User: How does a nanobody grip a protein surface where acidic side chains surround a few greasy and aromatic ones? That is the problem at this site on fungal cofilin, an actin-binding protein.

Target: MSRSGVAVADESMKAFNDLKLGKKYKFVLYGLNDSKTEIIVKETSDAQDYDAFLEKLPEDDCLYAVYDFEYEIGGNEGKRSKIIFYTWSPDTAPVRAKMVYASSKDALRRALNGVSTDIQGTDFSEVAYESVLDRVSKGAGSH

Starting nanobody: EVQLVESGGGVVQPGGSLRLSCVASRITVSDYIMAWYRQTPGNQRDWLATIKRSGSTMYADSVKGRFTVSRDNAKNTVYLQMNSLRPEDTALYYCRDNRSDYWGQGTLVTVSS

Predicted starting complex, target first:
């Protein structure tokens, strides 16, 4: 028996647009439903603290996320923001979960217009604040 | 300036145990996600363990089951209990908060037969 792919739930697109356009959320967590046929919203949050997002990342499971990441470009130049897409797939997660999330990623990622940065997180160091800040700020010419 | 001072390193035989300490100043450790890293010469620092503000922990696969991260909020200190040590655990060990962009001197652990 074969499967042709995974769908993106309408609520998943609505939550992204609420983050991107409505500024209602700081981050959205996504995952697969129980039958692995659809990518759904697992959680939304307007918490302004990046560490609040990191609190949500499980050691033993996978998820996708989007984060509206704000940072400063030195001194008084004001804040910038970039929407980051995460694939959280830690080494300690079950192999089957890692495989299903890897094969399902493109269905969600292609539906999300306006994402500027993709991060694959296999351990904490790849999603830690300084790592992400370095990733998003070096491309901007932040002097 | 935030300072994180690592201590408790030393020389130990394979199969032995050590407890590392990370004493913080200018921050309260329970307000931050705190993590342990290690580094061997010529390599990038490897993440080992994280204790979240909630107290939940995460471990790298290479140390899970052998290392335990914890904290004592009254002493403003984070610990790394290292058991069943192996020669490949020989490294310079660091702690840091998730928002820091600097590294301290670390504490050296040597596991030799």
């Amino acid at each position: 028996m074969s499967r042709s792919g995974v769908a993106v739930a309408d609520e998943s697109m609505k939550a992204f647009n609420d983050l991107k356009l409505g500024k209602k959320y700081k981050f959205v967590l996504y995952g697969l439903n129980d039958s692995k046929t659809e990518i759904i919203v697992k959680e939304t949050s307007d918490a302004q603290d990046y560490d609040a997002f990191l609190e949500k990342l499980p050691e033993d499971d996978c998820l996708y996320a989007v984060y509206d990441f704000e940072y400063e470009i030195g001194g008084n130049e004001g804040k910038r923001s970039k929407i980051i897409f995460y694939t959280w797939s830690p080494d300690t997660a079950p192999v089957r979960a890692k495989m299903v999330y890897a094969s399902s990623k493109d269905a969600l990622r292609r539906a999300l217009n306006g994402v500027s940065t993709d991060i694959q997180g296999t351990d904490f160091s790849e999603v830690a604040y300084e790592s992400v800040l370095d990733r998003v700020s070096k491309g901007a010419g932040s002097h | 300036e935030v300072q994180l001072v690592e201590s408790g390193g030393g020389v130990v035989q394979p199969g032995g145990s050590l407890r590392l300490s990370c004493v913080a100043s200018r921050i309260t450790v329970s307000d931050y996600i705190m993590a342990w890293y290690r580094q061997t010469p010529g390599n990038q620092r490897d993440w080992l363990a994280t204790i979240k503000r909630s107290g939940s922990t995460m471990y790298a696969d290479s140390v899970k089951g052998r290392f335990t991260v914890s904290r004592d909020n009254a002493k403003n200190t984070v610990y790394l209990q290292m058991n069943s040590l192996r020669p490949e655990d020989t490294a310079l060990y660091y702690c840091r908060d998730n928002r820091s962009d600097y590294w301290g001197q670390g504490t050296l652990v040597t596991v030799s037969s």

Model: It has to cover cofilin's L54, W88, F124 and Y129 while accommodating the carboxylates of D49, D51, E55, E59 and E130. All structures and outcomes here are computed, not measured. Numbering is sequential along each chain, and each variant mutates the best nanobody so far, the parent.

User: What about K to D at position 52 with R to E at 53, in CDR2?

Model: K52 hydrogen-bonds to the target's backbone at E55 and L57, while R53 forms salt bridges with target D49 and E55. The predicted loss is large. The nanobody shifts pose, D52 grazes target L21, and E53 finds no steady partner. Acid facing acid probably causes repulsion.

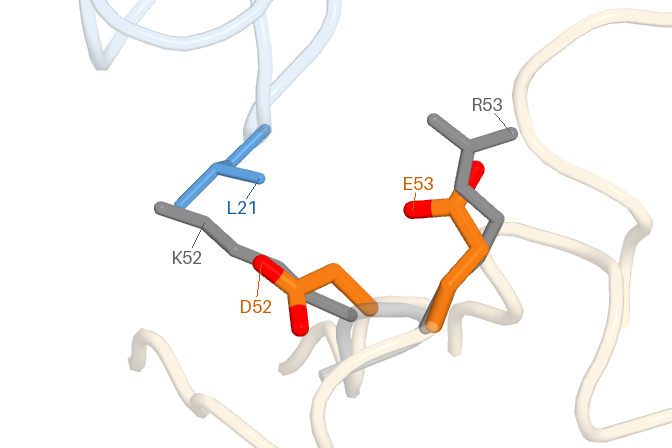
K to D at 52 and R to E at 53 near target L21, with the old binder overlaid on the new pose, old side chains gray, new ones orange and target residues blue. Here and below, any dashes link polar atoms that lie close in one sampled model; the text follows the consensus of the predictions, so the two can differ.

User: And K to E at 52 with S to K at 100?

Model: K52 lies against target E55, and S100 in CDR3 brushes target E130. This is a far poorer predicted binder, with no reliable pose. A carboxylate beside E55 is again a plausible cause.

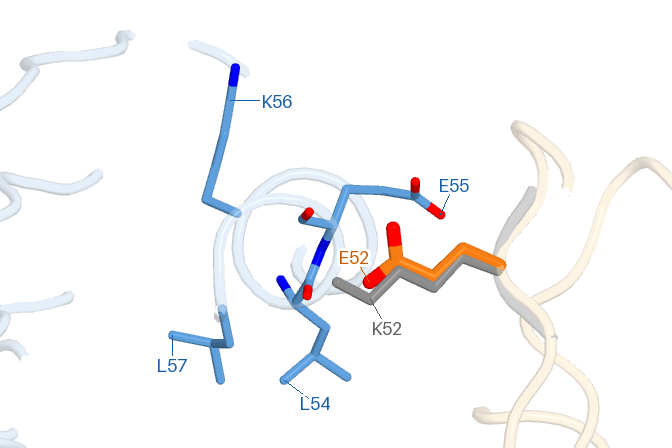
K to E at 52, overlaid on the parent's pose near target L54 to L57.

User: How do N to Q at 98 and R to F at 99 fare?

Model: N98 hydrogen-bonds to target D51 and the Y129 backbone, and R99 rests on Y129. The modelled interface deteriorates sharply. F99 packs against D51 and Y129, but Q98 keeps only the backbone bond. The longer amide may fit poorly between its partners.

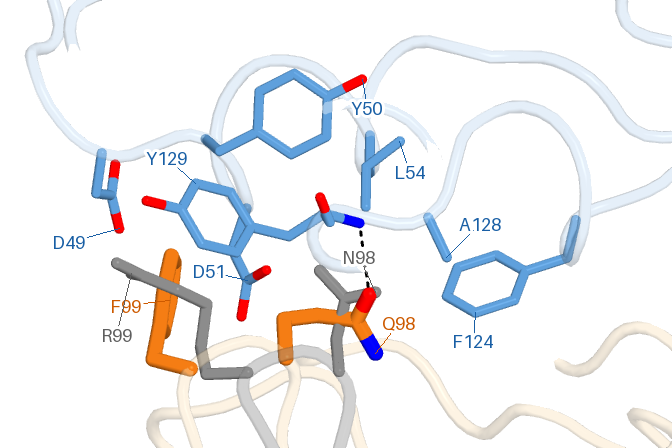
N to Q at 98 and R to F at 99, near target D51 and Y129.

User: In CDR1, what about I to V at 33 with A to T at 35?

Model: I33 packs against target D51, L54 and F124, while A35 has no steady contact. A large predicted loss follows. V33 no longer reaches L54, and T35 only skims F124. The shorter valine may underfill this patch.

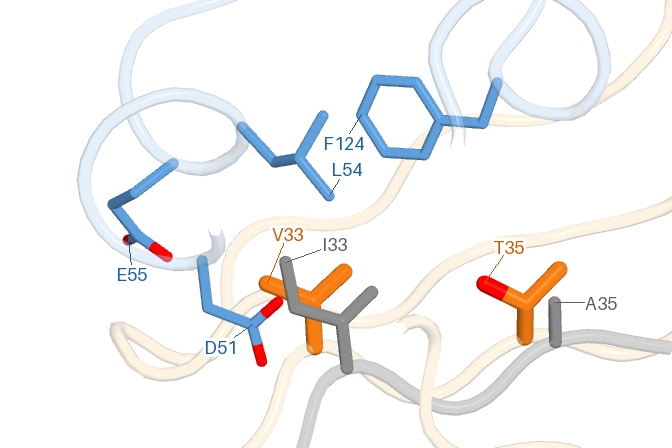
I to V at 33 and A to T at 35, near target D51, L54 and F124.

User: Suppose R goes to L at 96 and S to Y at 100?

Model: Both original residues just graze target E130. The variant is a much poorer predicted binder. L96 has no steady contact, yet Y100 packs against target Y129 and hydrogen-bonds to E130, so the contacts don't explain the result.

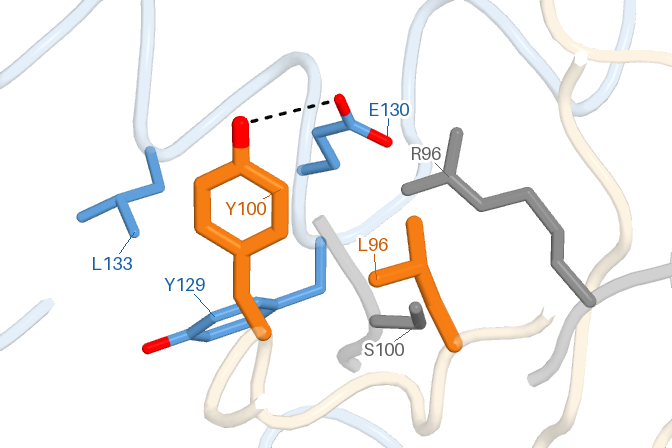
R to L at 96 and S to Y at 100, near target Y129, E130 and L133.

User: What about R to V at 53 with D to H at 101?

Model: R53 pairs with target D49 and E55, while D101 sits near the like-charged target E130. The modelled interface is about as good as before, and the parent stays. V53 loses the salt bridges but keeps a backbone bond to E55, and H101 hydrogen-bonds to E130. Relieved repulsion may offset the lost attraction.

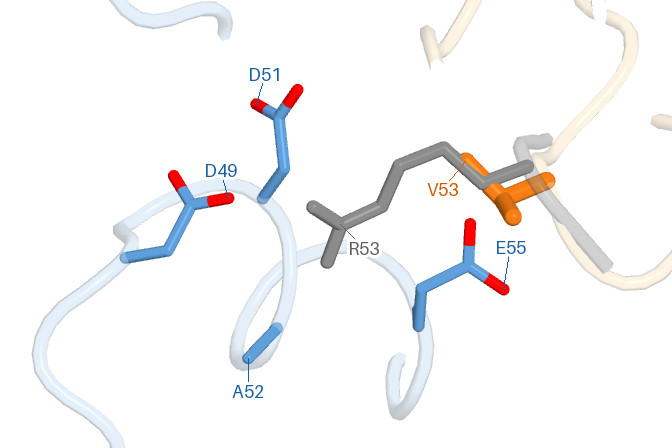
R to V at 53, near target D49, D51 and E55.

User: And T to G at 50 with R to F at 96?

Model: T50 packs against target F124, and R96 lies at the edge of E130. The predicted loss is severe, leaving no dependable pose. Glycine may uncover F124, though R96 has now been replaced in two losing variants.

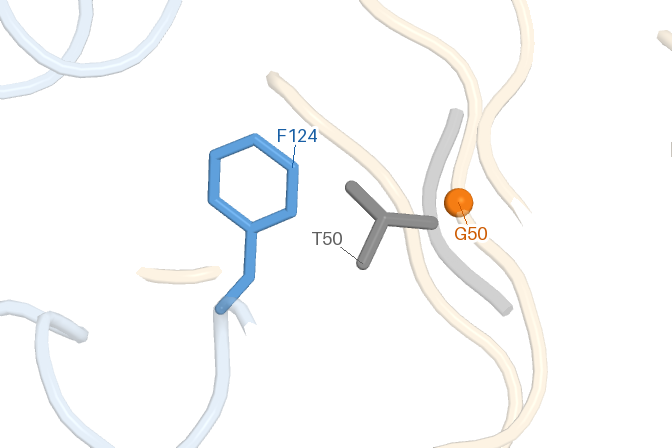
T to G at 50, beside target F124.

User: How about M to I at 58 with D to R at 101?

Model: M58 lies against target E59 and W88, and D101 against E130. The modelled interface deteriorates badly, and the pose is uncertain. Arginine ought to complement E130, so suspicion falls tentatively on the branched isoleucine.

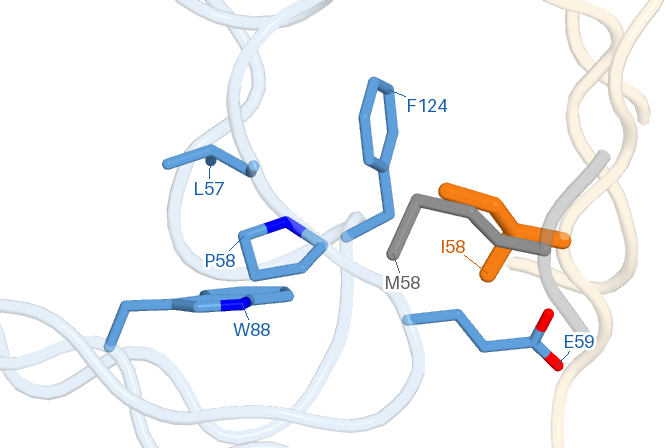
M to I at 58, near target E59, W88 and F124.

User: What do R to F at 53 and S to R at 54 do?

Model: R53 and S54 both make polar contacts with target E55. The result is a large predicted loss without a trustworthy pose. A ring beside a long arginine may crowd this part of the loop.

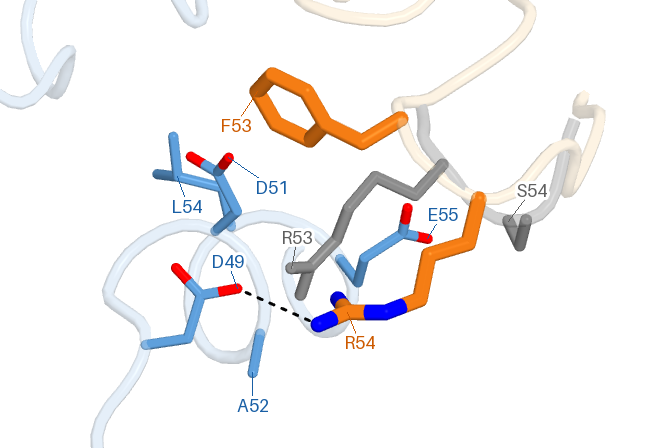
R to F at 53 and S to R at 54, near target D49, D51 and E55.

User: And S to Y at 54 with N to G at 98?

Model: S54 hydrogen-bonds to target E55, and N98 links target D51 and Y129. This makes a far poorer predicted binder, with no settled pose. Tyrosine may be too bulky, and glycine has no side chain to replace the amide's bonds.

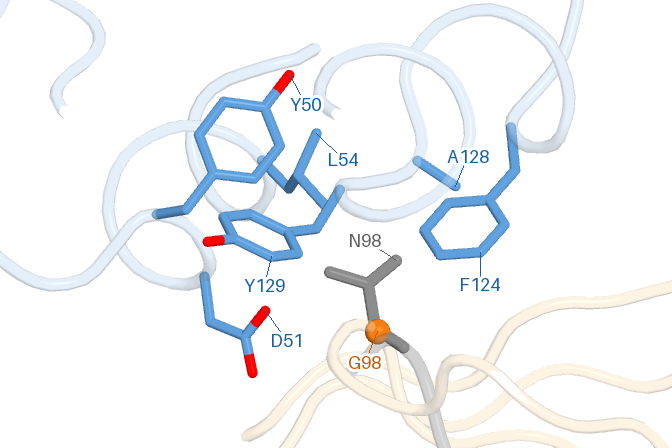
N to G at 98, near target D51, F124 and Y129.

User: What if M to I at 58 comes with R to K at 99?

Model: M58 reaches target W88, and R99 lies on target Y129. The modelled interface deteriorates greatly. I58 trades W88 for F124, which the binder's I33 stops touching, and K99 leaves Y129 for a salt bridge with target D49. That new pairing apparently cannot replace the lost aromatic contacts.

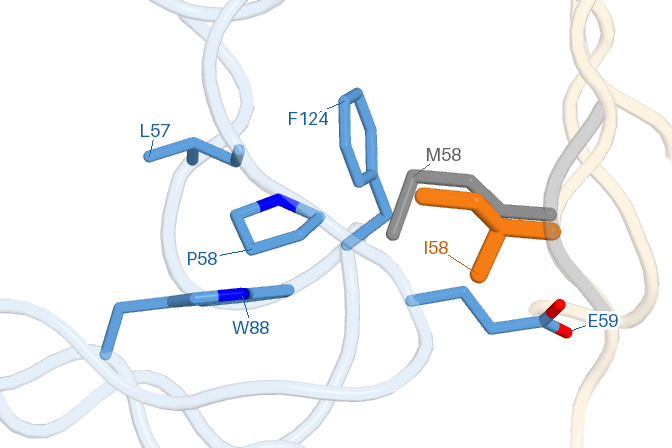
M to I at 58, among target L57, E59, W88 and F124.

User: How about I to E at 33 with R to K at 99?

Model: I33 covers target L54 and F124 beside D51, and R99 touches Y129. The predicted loss is large, and no convincing pose emerges. Glutamate would bury a charge next to another acid, although K99 may contribute too.

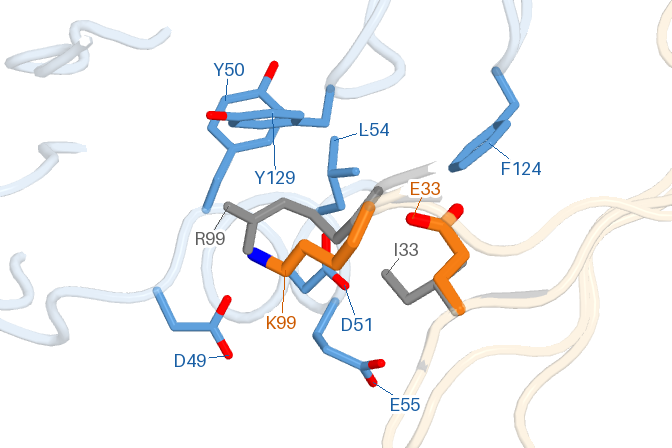
I to E at 33 and R to K at 99, overlaid on the parent's pose near target D51, F124 and Y129.

User: And I to F at 33 with R to S at 99?

Model: The same contacts with target L54, F124 and Y129 are at stake. The variant is a much poorer predicted binder whose placement is unclear. Phenylalanine may overfill the space, while serine is probably too short for Y129.

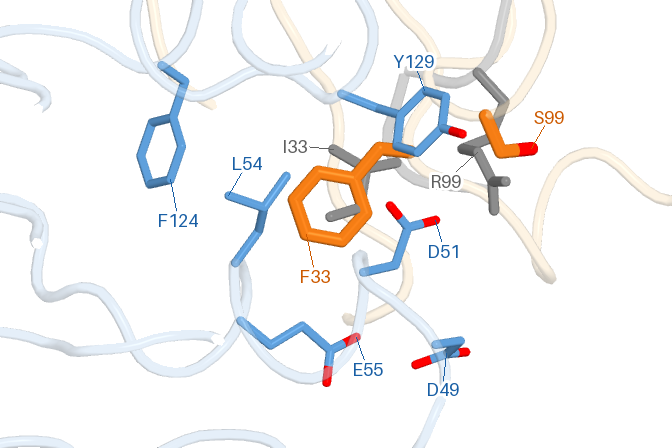
I to F at 33 and R to S at 99, near target L54, F124 and Y129.

User: What about R to K at 53 with Y to R at 59?

Model: R53 pairs with target D49 and E55, and the binder's Y59 bonds to target E59 through its backbone. This is a predicted gain, and the variant becomes the parent. K53 forms salt bridges with D49 and D51. R59 keeps the backbone bond and pairs with E59, which the binder's K64 stops doing. Better-placed positive charges may be the reason, though neither mutation is isolated.

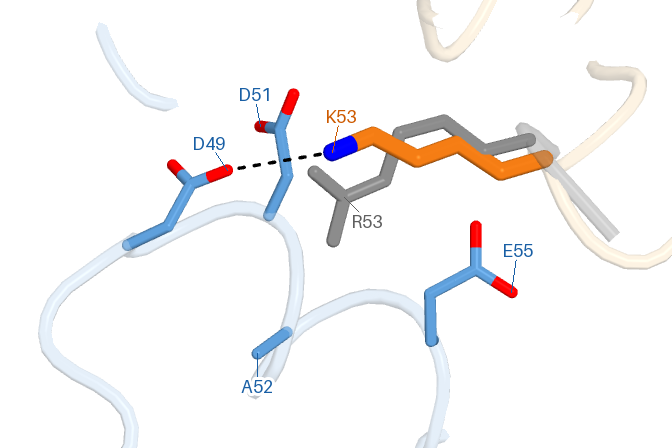
R to K at 53, near target D49, D51 and E55.

User: How do I to H at 33 and M to F at 58 fare?

Model: I33 packs against target L54 and F124, and M58 against E59 and W88. The modelled interface deteriorates steeply, with no secure pose. Rigid rings may fit badly where the nonaromatic chains sat.

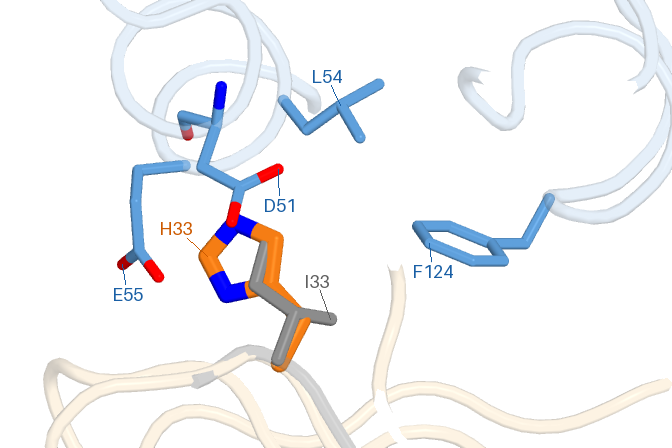
I to H at 33, overlaid on the parent's pose near target D51, L54 and F124.

User: And K to L at 52 with R to H at 99?

Model: K52 bonds to the target's backbone at E55 and L57. In this parent, R99 pairs with target D49 and touches Y129. The modelled interface improves, and both mutations are kept. L52 packs against E55, while H99 hydrogen-bonds to D51 and stays on Y129. The binder's M58 gains target L57, and N98 regains a backbone bond to Y129 that the parent had lost. Position 52 apparently can do without positive charge, and histidine may suit both its neighbors, but the credit cannot be divided.

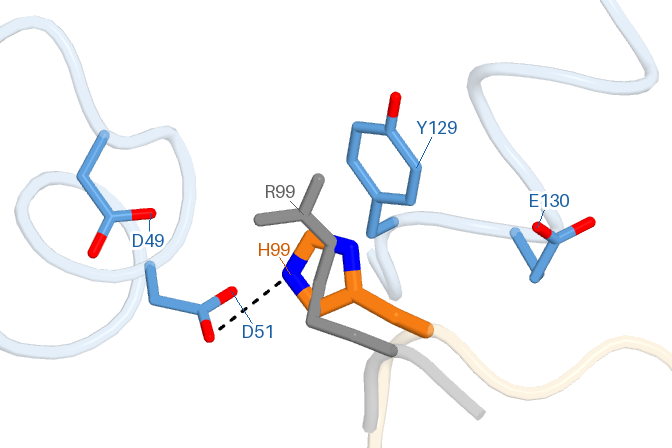
R to H at 99, near target D49, D51 and Y129.

User: Which design is best overall, and what does this target want?

Model: The best carries L52, K53, R59 and H99, and is a far better predicted binder than the start, with a confidently modelled interface.

Final nanobody: EVQLVESGGGVVQPGGSLRLSCVASRITVSDYIMAWYRQTPGNQRDWLATILKSGSTMRADSVKGRFTVSRDNAKNTVYLQMNSLRPEDTALYYCRDNHSDYWGQGTLVTVSS

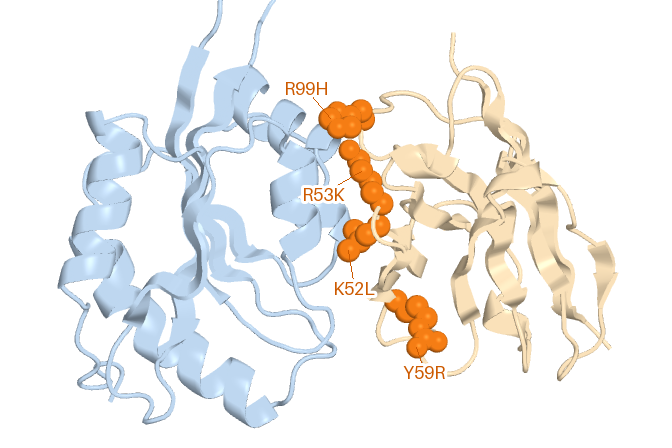
The final complex, with the target pale blue, the binder pale orange and side chains that differ from the start as orange spheres.

The predictions favor a closely fitted nonpolar center, with the binder's I33, W47 and T50 on target F124 and its flexible M58 reaching W88. Around that, they favor lysine at 53 for target D49 and D51, leucine at 52 and a small serine at 54 against target E55, and arginine at 59, whose final contact with target E59 is through its backbone. In CDR3, the compact polar N98 and H99 link target D51 and Y129.

They disfavor acids at 52 and 53, bulk at 54, and every replacement tried for I33, M58, R96 and N98. Because mutations come in pairs, each of these preferences remains an inference.